Target, a P22AR C-terminal domain-containing protein from Enterobacteriaceae (possibly a single domain of it): MQGRFGLTAAQVGEALGYSDDKAIHRLYRKHADEFTANMTGVVKVTTPGGVQDSRVFSLRGAHLMGMFSRTPVAKEFRRWVLDVLDREVQHSPIAKQFSDEELVSLCYLQLWMERSQLVSKNLYPAMKQAKSEYAGALYDIAHDIHYMTVETKKILLREAKNLDDKN

Starting binder, an 88-residue minibinder: MISYSKGNLSADELANIFASAIHGAAFGDDEARKQIAKLLLSIFKRLDDESSKAILKKLAEEKEAFKNSLFGEFAEKVYELLLKEYEK

In silico complex, binder last:
């Protein structure tokens, strides 16, 4: 059980496309001074060799790790953020429609959706040839919802910028 | 094109977020779908009437467009959940 509803470093690494958690731990150490106590912590995990400490992240902490990540999934996200920062962003008077936790959760889902689109695009030809019952879903992910995820990314990055500015 | 938004997001932007989240969660397991449904309901309870109607319309379209698929099944479940909340 991860303490404060966190994800383990391994889970965050998997979500961002890392093959193991060593890269995620190195990324955390590089940027540790940017994390607050609400974003990360250490919990005890039982293993065959005994109880060991494991770093965990809140959804907010996982989001921040995603912004530092250099994986293909996170790379596109960072590139888009940089493009927004190079342009004037229209500032609107804001009544909050998302809590901070809800916004972070949506951003995390967006990262998972982008990875799913990449994987589905790569897998679809083989699954179609194999006549898999999932071929239609892979096609839909890879091709039919792509526009929606691009527009959702723009919206969420705009809202995520507002969250960071409040810090 | 510059658009004016009342509040954080327009009704259409909210509807797109809801549809996008449903498509993303349909790829997950039962627990992931439950968590996303709870997230969407929590947001929906705080939305104005215009936004609520836009979301319901969008989900009705999504469940029909993807009828007989995992996406359509989950879209229908979320639609029914949100419609019940709306009619309170």
């Amino acid at each position: 059980m991860q303490g404060r509803f966190g994800l383990t470093a391994a889970q965050v690494g998997e979500a961002l496309g890392y093959s193991d958690d060593k890269a995620i731990h190195r990324l955390y150490r590089k940027h540790a001074d940017e994390f607050t106590a609400n974003m990360t912590g250490v919990v005890k995990v039982t293993t065959p060799g005994g109880v060991q400490d494991s770093r965990v992240f809140s959804l907010r902490g996982a989001h921040l790790m995603g912004m530092f990540s250099r994986t293909p999934v996170a790379k596109e996200f960072r590139r888009w953020v940089l493009d927004v920062l190079d342009r004037e962003v229209q500032h609107s008077p804001i009544a909050k429609q998302f809590s901070d936790e809800e916004l972070v959760s949506l951003c995390y889902l967006q990262l998972w959706m982008e990875r799913s689109q990449l994987v589905s695009k790569n897998l679809y030809p083989a699954m179609k040839q194999a006549k898999s019952e999932y071929a239609g879903a892979l096609y839909d992910i890879a091709h039919d919802i792509h526009y929606m995820t691009v527009e959702t990314k723009k919206i969420l990055l705009r809202e995520a910028k507002n969250l960071d500015d409040k810090n | 094109m510059i658009s004016y938004s009342k509040g954080n997001l327009s009704a259409d932007e909210l509807a797109n977020i809801f549809a996008s989240a449903i498509h993303g969660a349909a790829f997950g397991d039962d627990e992931a779908r439950k968590q996303i449904a709870k997230l969407l309901l929590s947001i929906f309870k705080r939305l104005d009437d215009e936004s609520s109607k836009a979301i319901l319309k969008k989900l009705a379209e999504e469940k029909e467009a993807f009828k007989n698929s995992l996406f359509g099944e989950f879209a229908e479940k979320v639609y029914e959940l949100l419609l019940k909340e709306y009619e309170k």

The site combines the target's P93–S99 loop with helical surfaces running from E102 to M113 and from A137 to N162. It mixes greasy side chains (F98, L106, L109, M148, I155) with charged ones (E102, D140, D144, R158, E159). All structures and binding effects below are computed, and none is measured.

Edits always refer to the binder, and each mutant is made from the running best. Initially that is the starting sequence, which the prediction cannot place reliably on the target.

For the binder carrying G7E, L9F and A19V, predicted association is about on par with the running best. The edits put a charge and an aromatic ring in the N-terminal loop and a branched side chain in helix 1. The placement remains uncertain, and they are not kept.

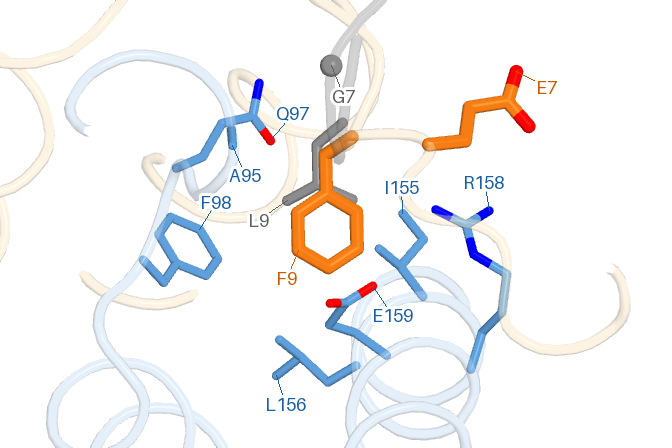
L9F and G7E near target Q97, F98 and I155, with old side chains gray, new ones orange and target residues blue. Dashes in these pictures mark polar contacts in a single prediction; some don't hold up in repeat predictions, and the text doesn't count them.

The H23E/I43V/R46F mutant, modelled with the target, is seemingly a weaker binder than the running best. Helix 1 gains an acid, while helix 2 loses a methylene and swaps a positive charge for a ring. Neither version docks convincingly, so contacts cannot explain the drop.

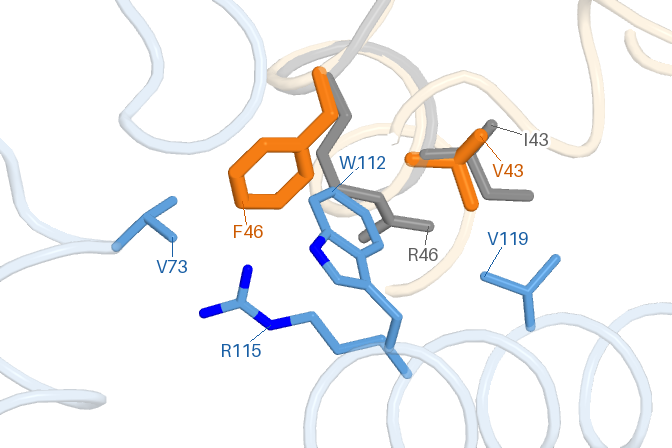
R46F and I43V with target V73, W112, R115 and V119, the old binder laid onto the new pose.

N8Y with I43Y, compared with the running best, is predicted to reduce affinity. Tyrosine offers both a ring and a hydroxyl, but adding it to the N-terminal loop and helix 2 yields no dependable binding mode.

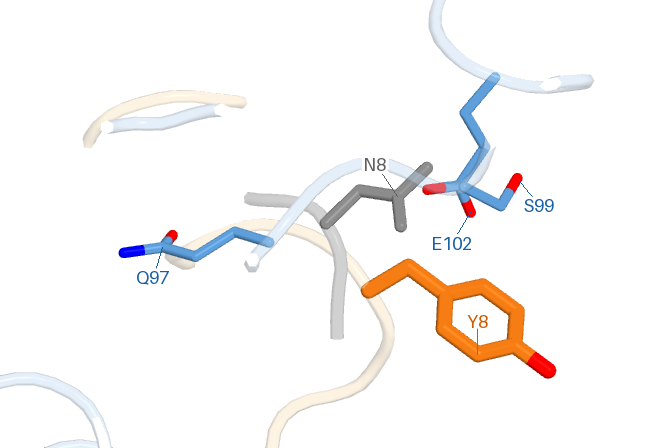
N8Y with target Q97, S99 and E102.

With N16Q, L39V and R46H, modelled association is disfavored relative to the running best. The amide in helix 1 gets longer and the helix 2 side chains get shorter. The pose is again unresolved, and no single edit can be blamed.

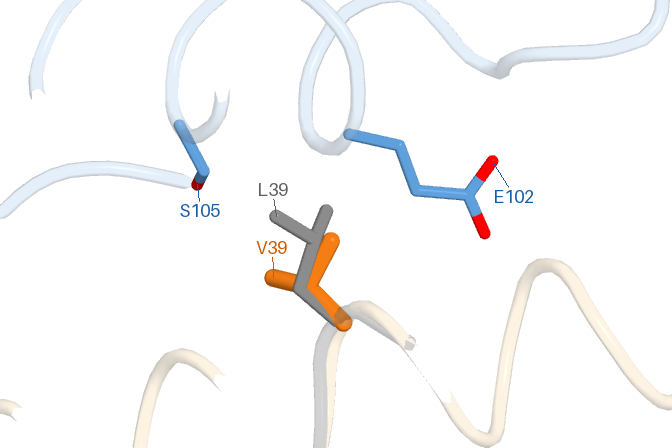
L39V with target E102 and S105.

The E13Y mutant is seemingly a weaker binder in the model. This isolates the exchange of a helix 1 acid for an aromatic, although there is no trustworthy interface to say why it hurts.

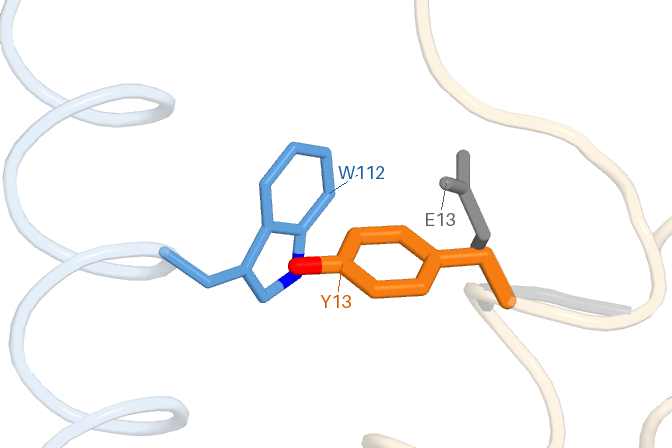
E13Y with target W112.

L9T, S20L and F27Y together are predicted to enhance affinity, and this mutant becomes the running best. There is now a credible pose. In the N-terminal loop, T9 hydrogen-bonds to target E159 and, through the backbone, to Q97. On helix 1, L20 nestles among target M113, M148, T149 and T152, while Y27 in the following loop rests against target I141.

Leucine can fill a methionine-lined patch that serine is too small and polar to cover, which makes S20L an appealing explanation. The edits arrive together, though, so the credit stays shared.

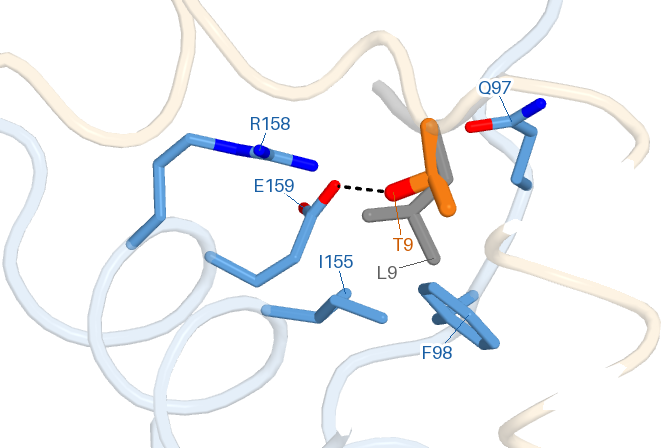
L9T with target Q97, F98, I155, R158 and E159.

For the binder carrying N16I, computed association is favored over the running best, and the edit is kept. On helix 1, N16 only grazes target T152, whereas I16 lies against M148 and E151. The pose also moves, bringing binder T9 against target I155 and binder A21 against target L109, and letting binder K58 hydrogen-bond to target Y147.

Position 16 is one helical turn from L20, so isoleucine plausibly extends the same nonpolar face. Some of the gain may come from the reseating.

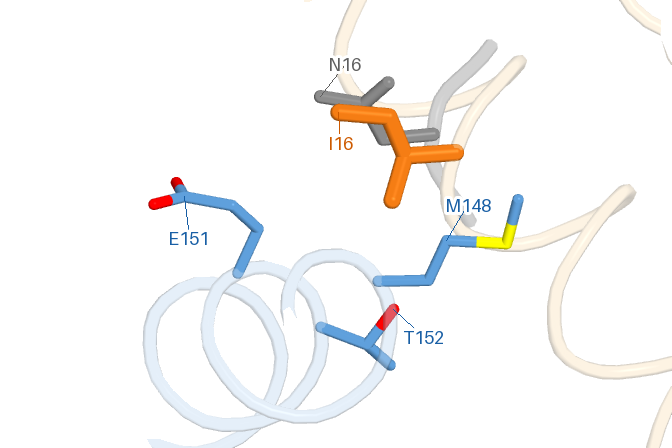
N16I with target M148, E151 and T152.

The R33K mutant, modelled in complex, is seemingly no different from the running best and is set aside. The pose shifts, but neither side chain at this helix 2 position holds a consistent contact with the target, and the charge is conserved.

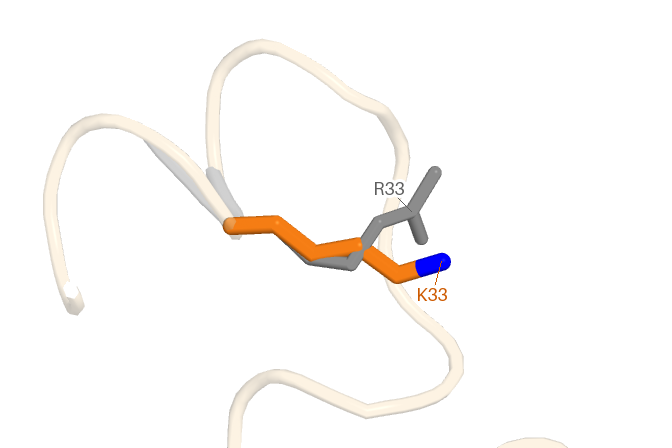
R33K, with no target residue close enough to draw.

L39K is predicted to reduce affinity sharply. On helix 2, L39 fits against target E102, S105 and L106. K39 merely brushes E101 and E102, and binder A21 and I36 both lose their hold on target L109.

Lysine beside glutamates looks attractive on paper, but no salt bridge appears. The likely problem is that a flexible, charged side chain replaces a leucine that helps seat the binder.

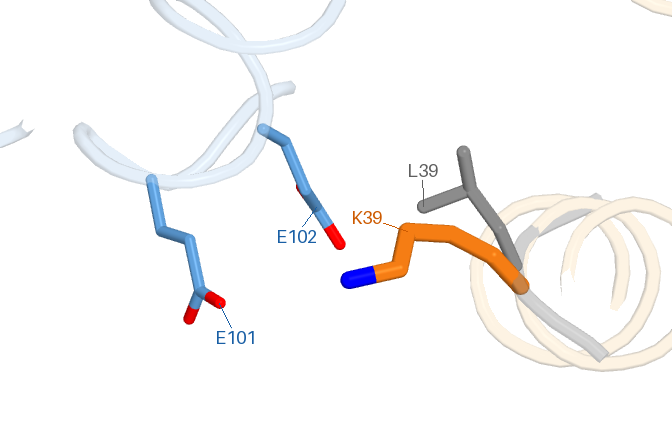
L39K with target E101 and E102.

With R33K and F66K, predicted association is favored over the running best, and both edits carry forward. K33 still has no lasting partner on the target. In the loop after helix 3, F66 leans against target D140, while K66 forms salt bridges with D140 and D144.

Since R33K alone makes little difference on the same background, F66K is the probable source. Unlike at position 39, the lysine here replaces a hydrophobe whose only contact is an acid, and it achieves real charge pairing.

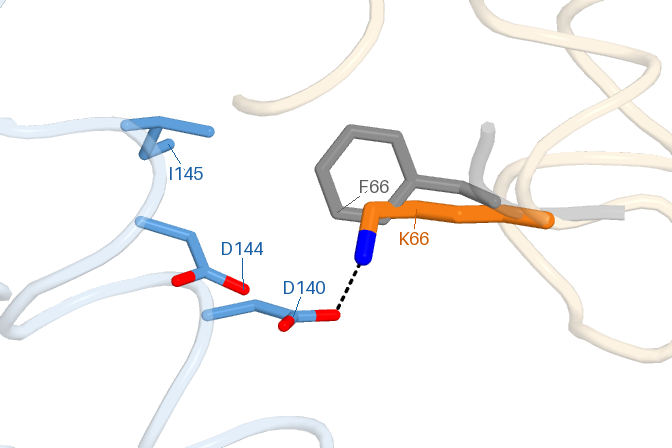
F66K with target D140, D144 and I145.

The E13D mutant is seemingly a weaker binder than the running best when modelled. Both helix 1 acids touch target I155 and form a salt bridge with R158, so the contacts do not explain the loss. Aspartate's shorter reach or poorer helix propensity could be responsible.

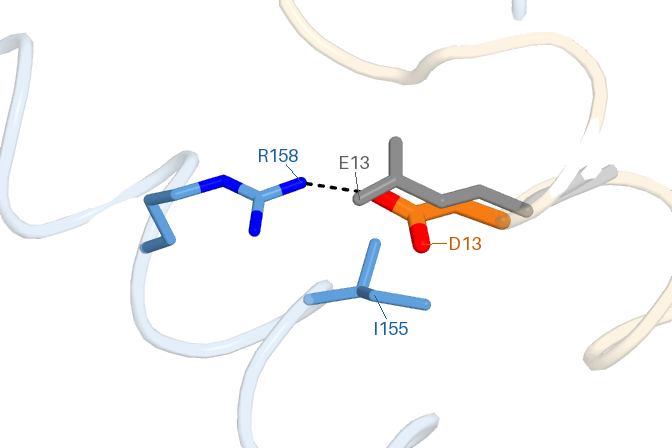
E13D with target I155 and R158.

T9V with I17V is predicted to enhance affinity and gives the new running best. V9 keeps the backbone hydrogen bond to target Q97 and the contact with I155. It gives up threonine's side-chain hydrogen bonds to Q97 and E159 and packs against those residues instead. On helix 1, V17 retains target L106 and I155 but no longer reaches T152.

Valine has nearly the shape of threonine, so the fit at position 9 may matter more than the hydroxyl. The smaller residue at 17 could equally contribute.

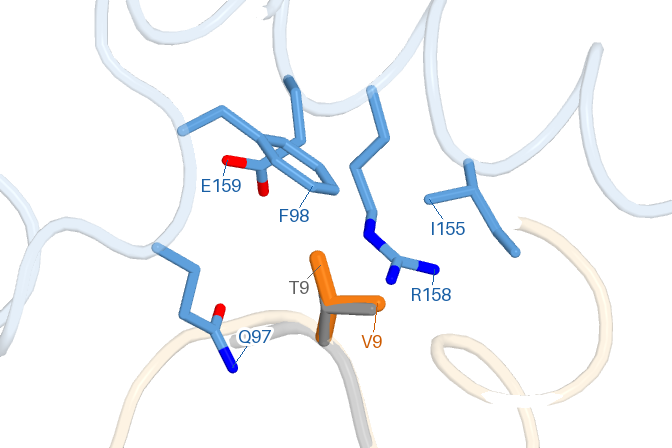
T9V with target Q97, F98, I155, R158 and E159.

For the binder carrying V9L, I16N and L20S, computed association is heavily disfavored relative to the running best. These edits restore the starting residues, and the pose becomes unreliable again. That takes away V9's grip on the target loop, I16's contacts with Y147, M148 and E151, and L20's patch around M113 and T149. The trio appears central, since the other retained edits cannot hold the complex without it.

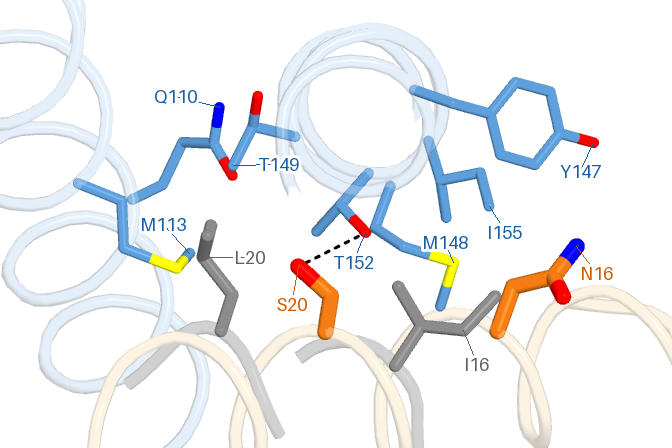
L20S and I16N with target M113, Y147, M148, T149 and T152.

The modelled S5K mutant is seemingly no different as a binder and is not kept. Near the N-terminus, S5 only skims target P93, and K5 finds no regular partner. This loop position looks peripheral.

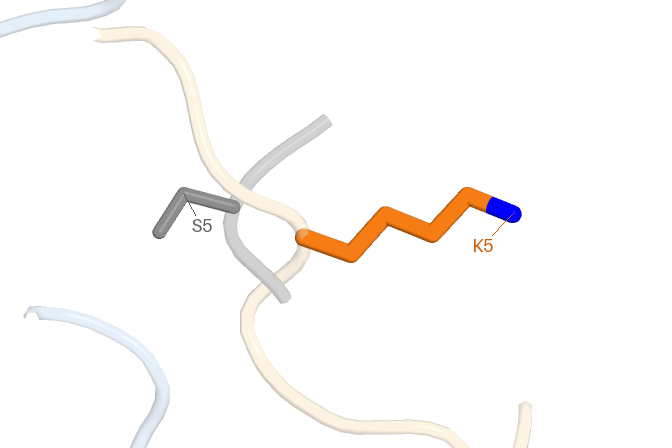
S5K, with no target residue close enough to draw.

G24A, compared with the running best, is predicted to leave affinity about the same, so glycine stays. G24 on helix 1 hardly reaches target M113, while alanine's methyl meets both L109 and M113. Binder K66 also settles against target D140. There is apparently room for a methyl, but extra contact need not bring a gain.

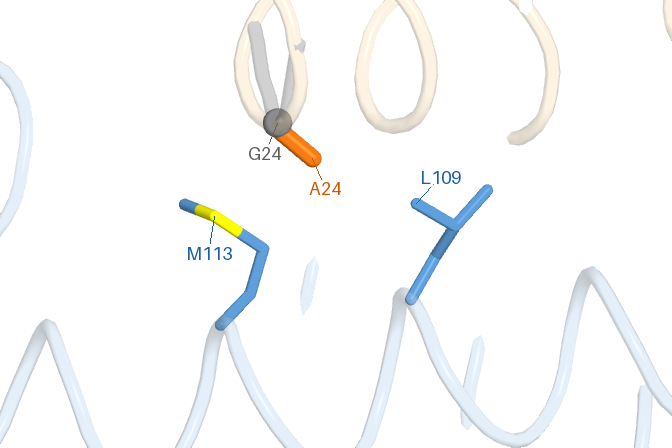
G24A with target L109 and M113.

With K6N, V9T and G28M, predicted association is disfavored relative to the running best. N6 loses lysine's faint contact with target I94 and A95, and T9 regains side-chain hydrogen bonds to Q97 and E159. In the loop after helix 1, M28 reaches target P48 and L109, where glycine had no stable contact.

The pose shifts, however. Binder N8 loses its backbone hydrogen bonds to target Q97 and R158, and binder L20 leaves target L109. The new contacts may not repay those losses, though the responsible edit is not isolated.

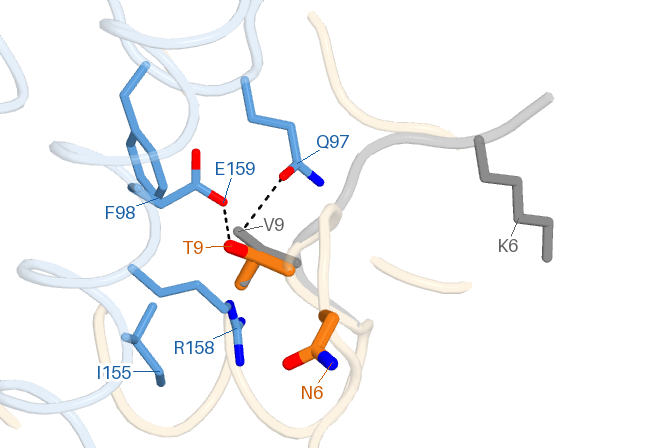
V9T and K6N with target Q97, F98, I155, R158 and E159.

The I16F/L20N/Y27F mutant is seemingly a weaker binder in the modelled complex. F16 keeps target Y147 and M148 but loses E151. N20 stays against M148, T149 and T152 and hydrogen-bonds to the side chain and backbone of T149, yet it no longer reaches L109 or M113. Residue 27 moves from target A137 to I141. Elsewhere, binder L47 meets target Q97, and binder K58 loses its bond to target Y147.

One reading is that hydrogen bonds at position 20 are a poor substitute for leucine's nonpolar coverage, but the bulkier F16 or the hydroxyl lost at 27 could also matter.

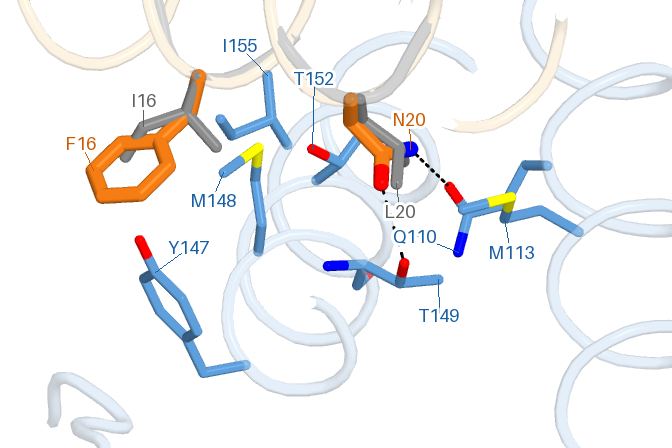
L20N and I16F with target M113, Y147, M148, T149 and T152.

L47M is predicted to roughly preserve affinity and is not adopted. In the loop after helix 2, methionine makes fuller contact with target Q97 than leucine does, while binder L20 loses target L109. The two changes may offset each other.

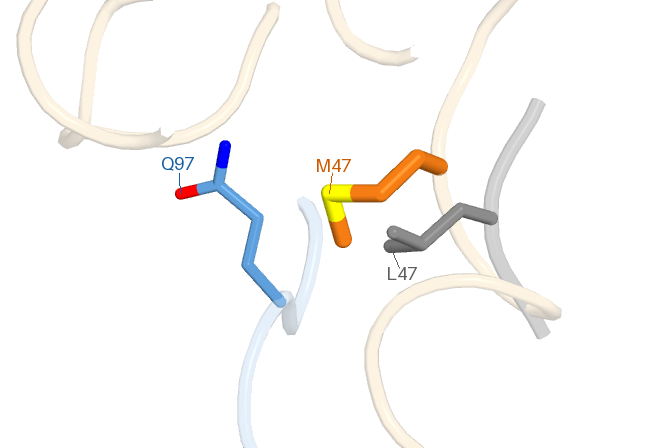
L47M with target Q97.

The best design overall is the one reached with T9V and I17V. It differs from the start by L9V, N16I, I17V, S20L, F27Y, R33K and F66K, and it has a confidently modelled interface and far better predicted binding.

Final binder: MISYSKGNVSADELAIVFALAIHGAAYGDDEAKKQIAKLLLSIFKRLDDESSKAILKKLAEEKEAKKNSLFGEFAEKVYELLLKEYEK

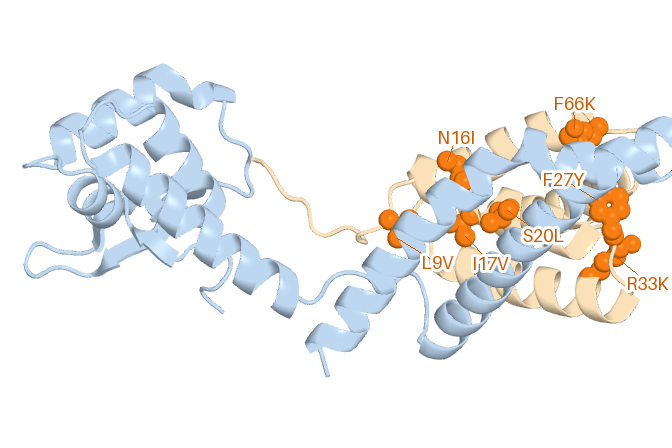
The final complex, with the target pale blue, the binder pale orange and side chains that differ from the start as orange spheres.

For this target, the predictions favor an aliphatic face on binder helix 1, with I16, V17 and L20 covering target L106, L109, M113, M148 and I155. Binder L14, A19 and H23 extend that face. From helix 2, binder I36, L39 and I43 cover target L109, L106 and F98, with leucine at 39 strongly preferred to lysine. In the N-terminal loop, the favored arrangement has a compact, β-branched residue at 9, with positions 8 and 9 making backbone hydrogen bonds to target Q97.

Charges are favored where they find a partner: glutamate at 13 for target R158, arginine at 46 for target E102, and lysine at 66 for target D140 and D144. Binder S42 and K58 add hydrogen bonds to target E102 and Y147, though neither is tested by an edit.

The predictions argue against lysine at 39, aspartate or tyrosine at 13, asparagine at 16, and combinations that put a small polar residue at 20. The substitutions tried alone at 5, 24, 33 and 47 make little predicted difference.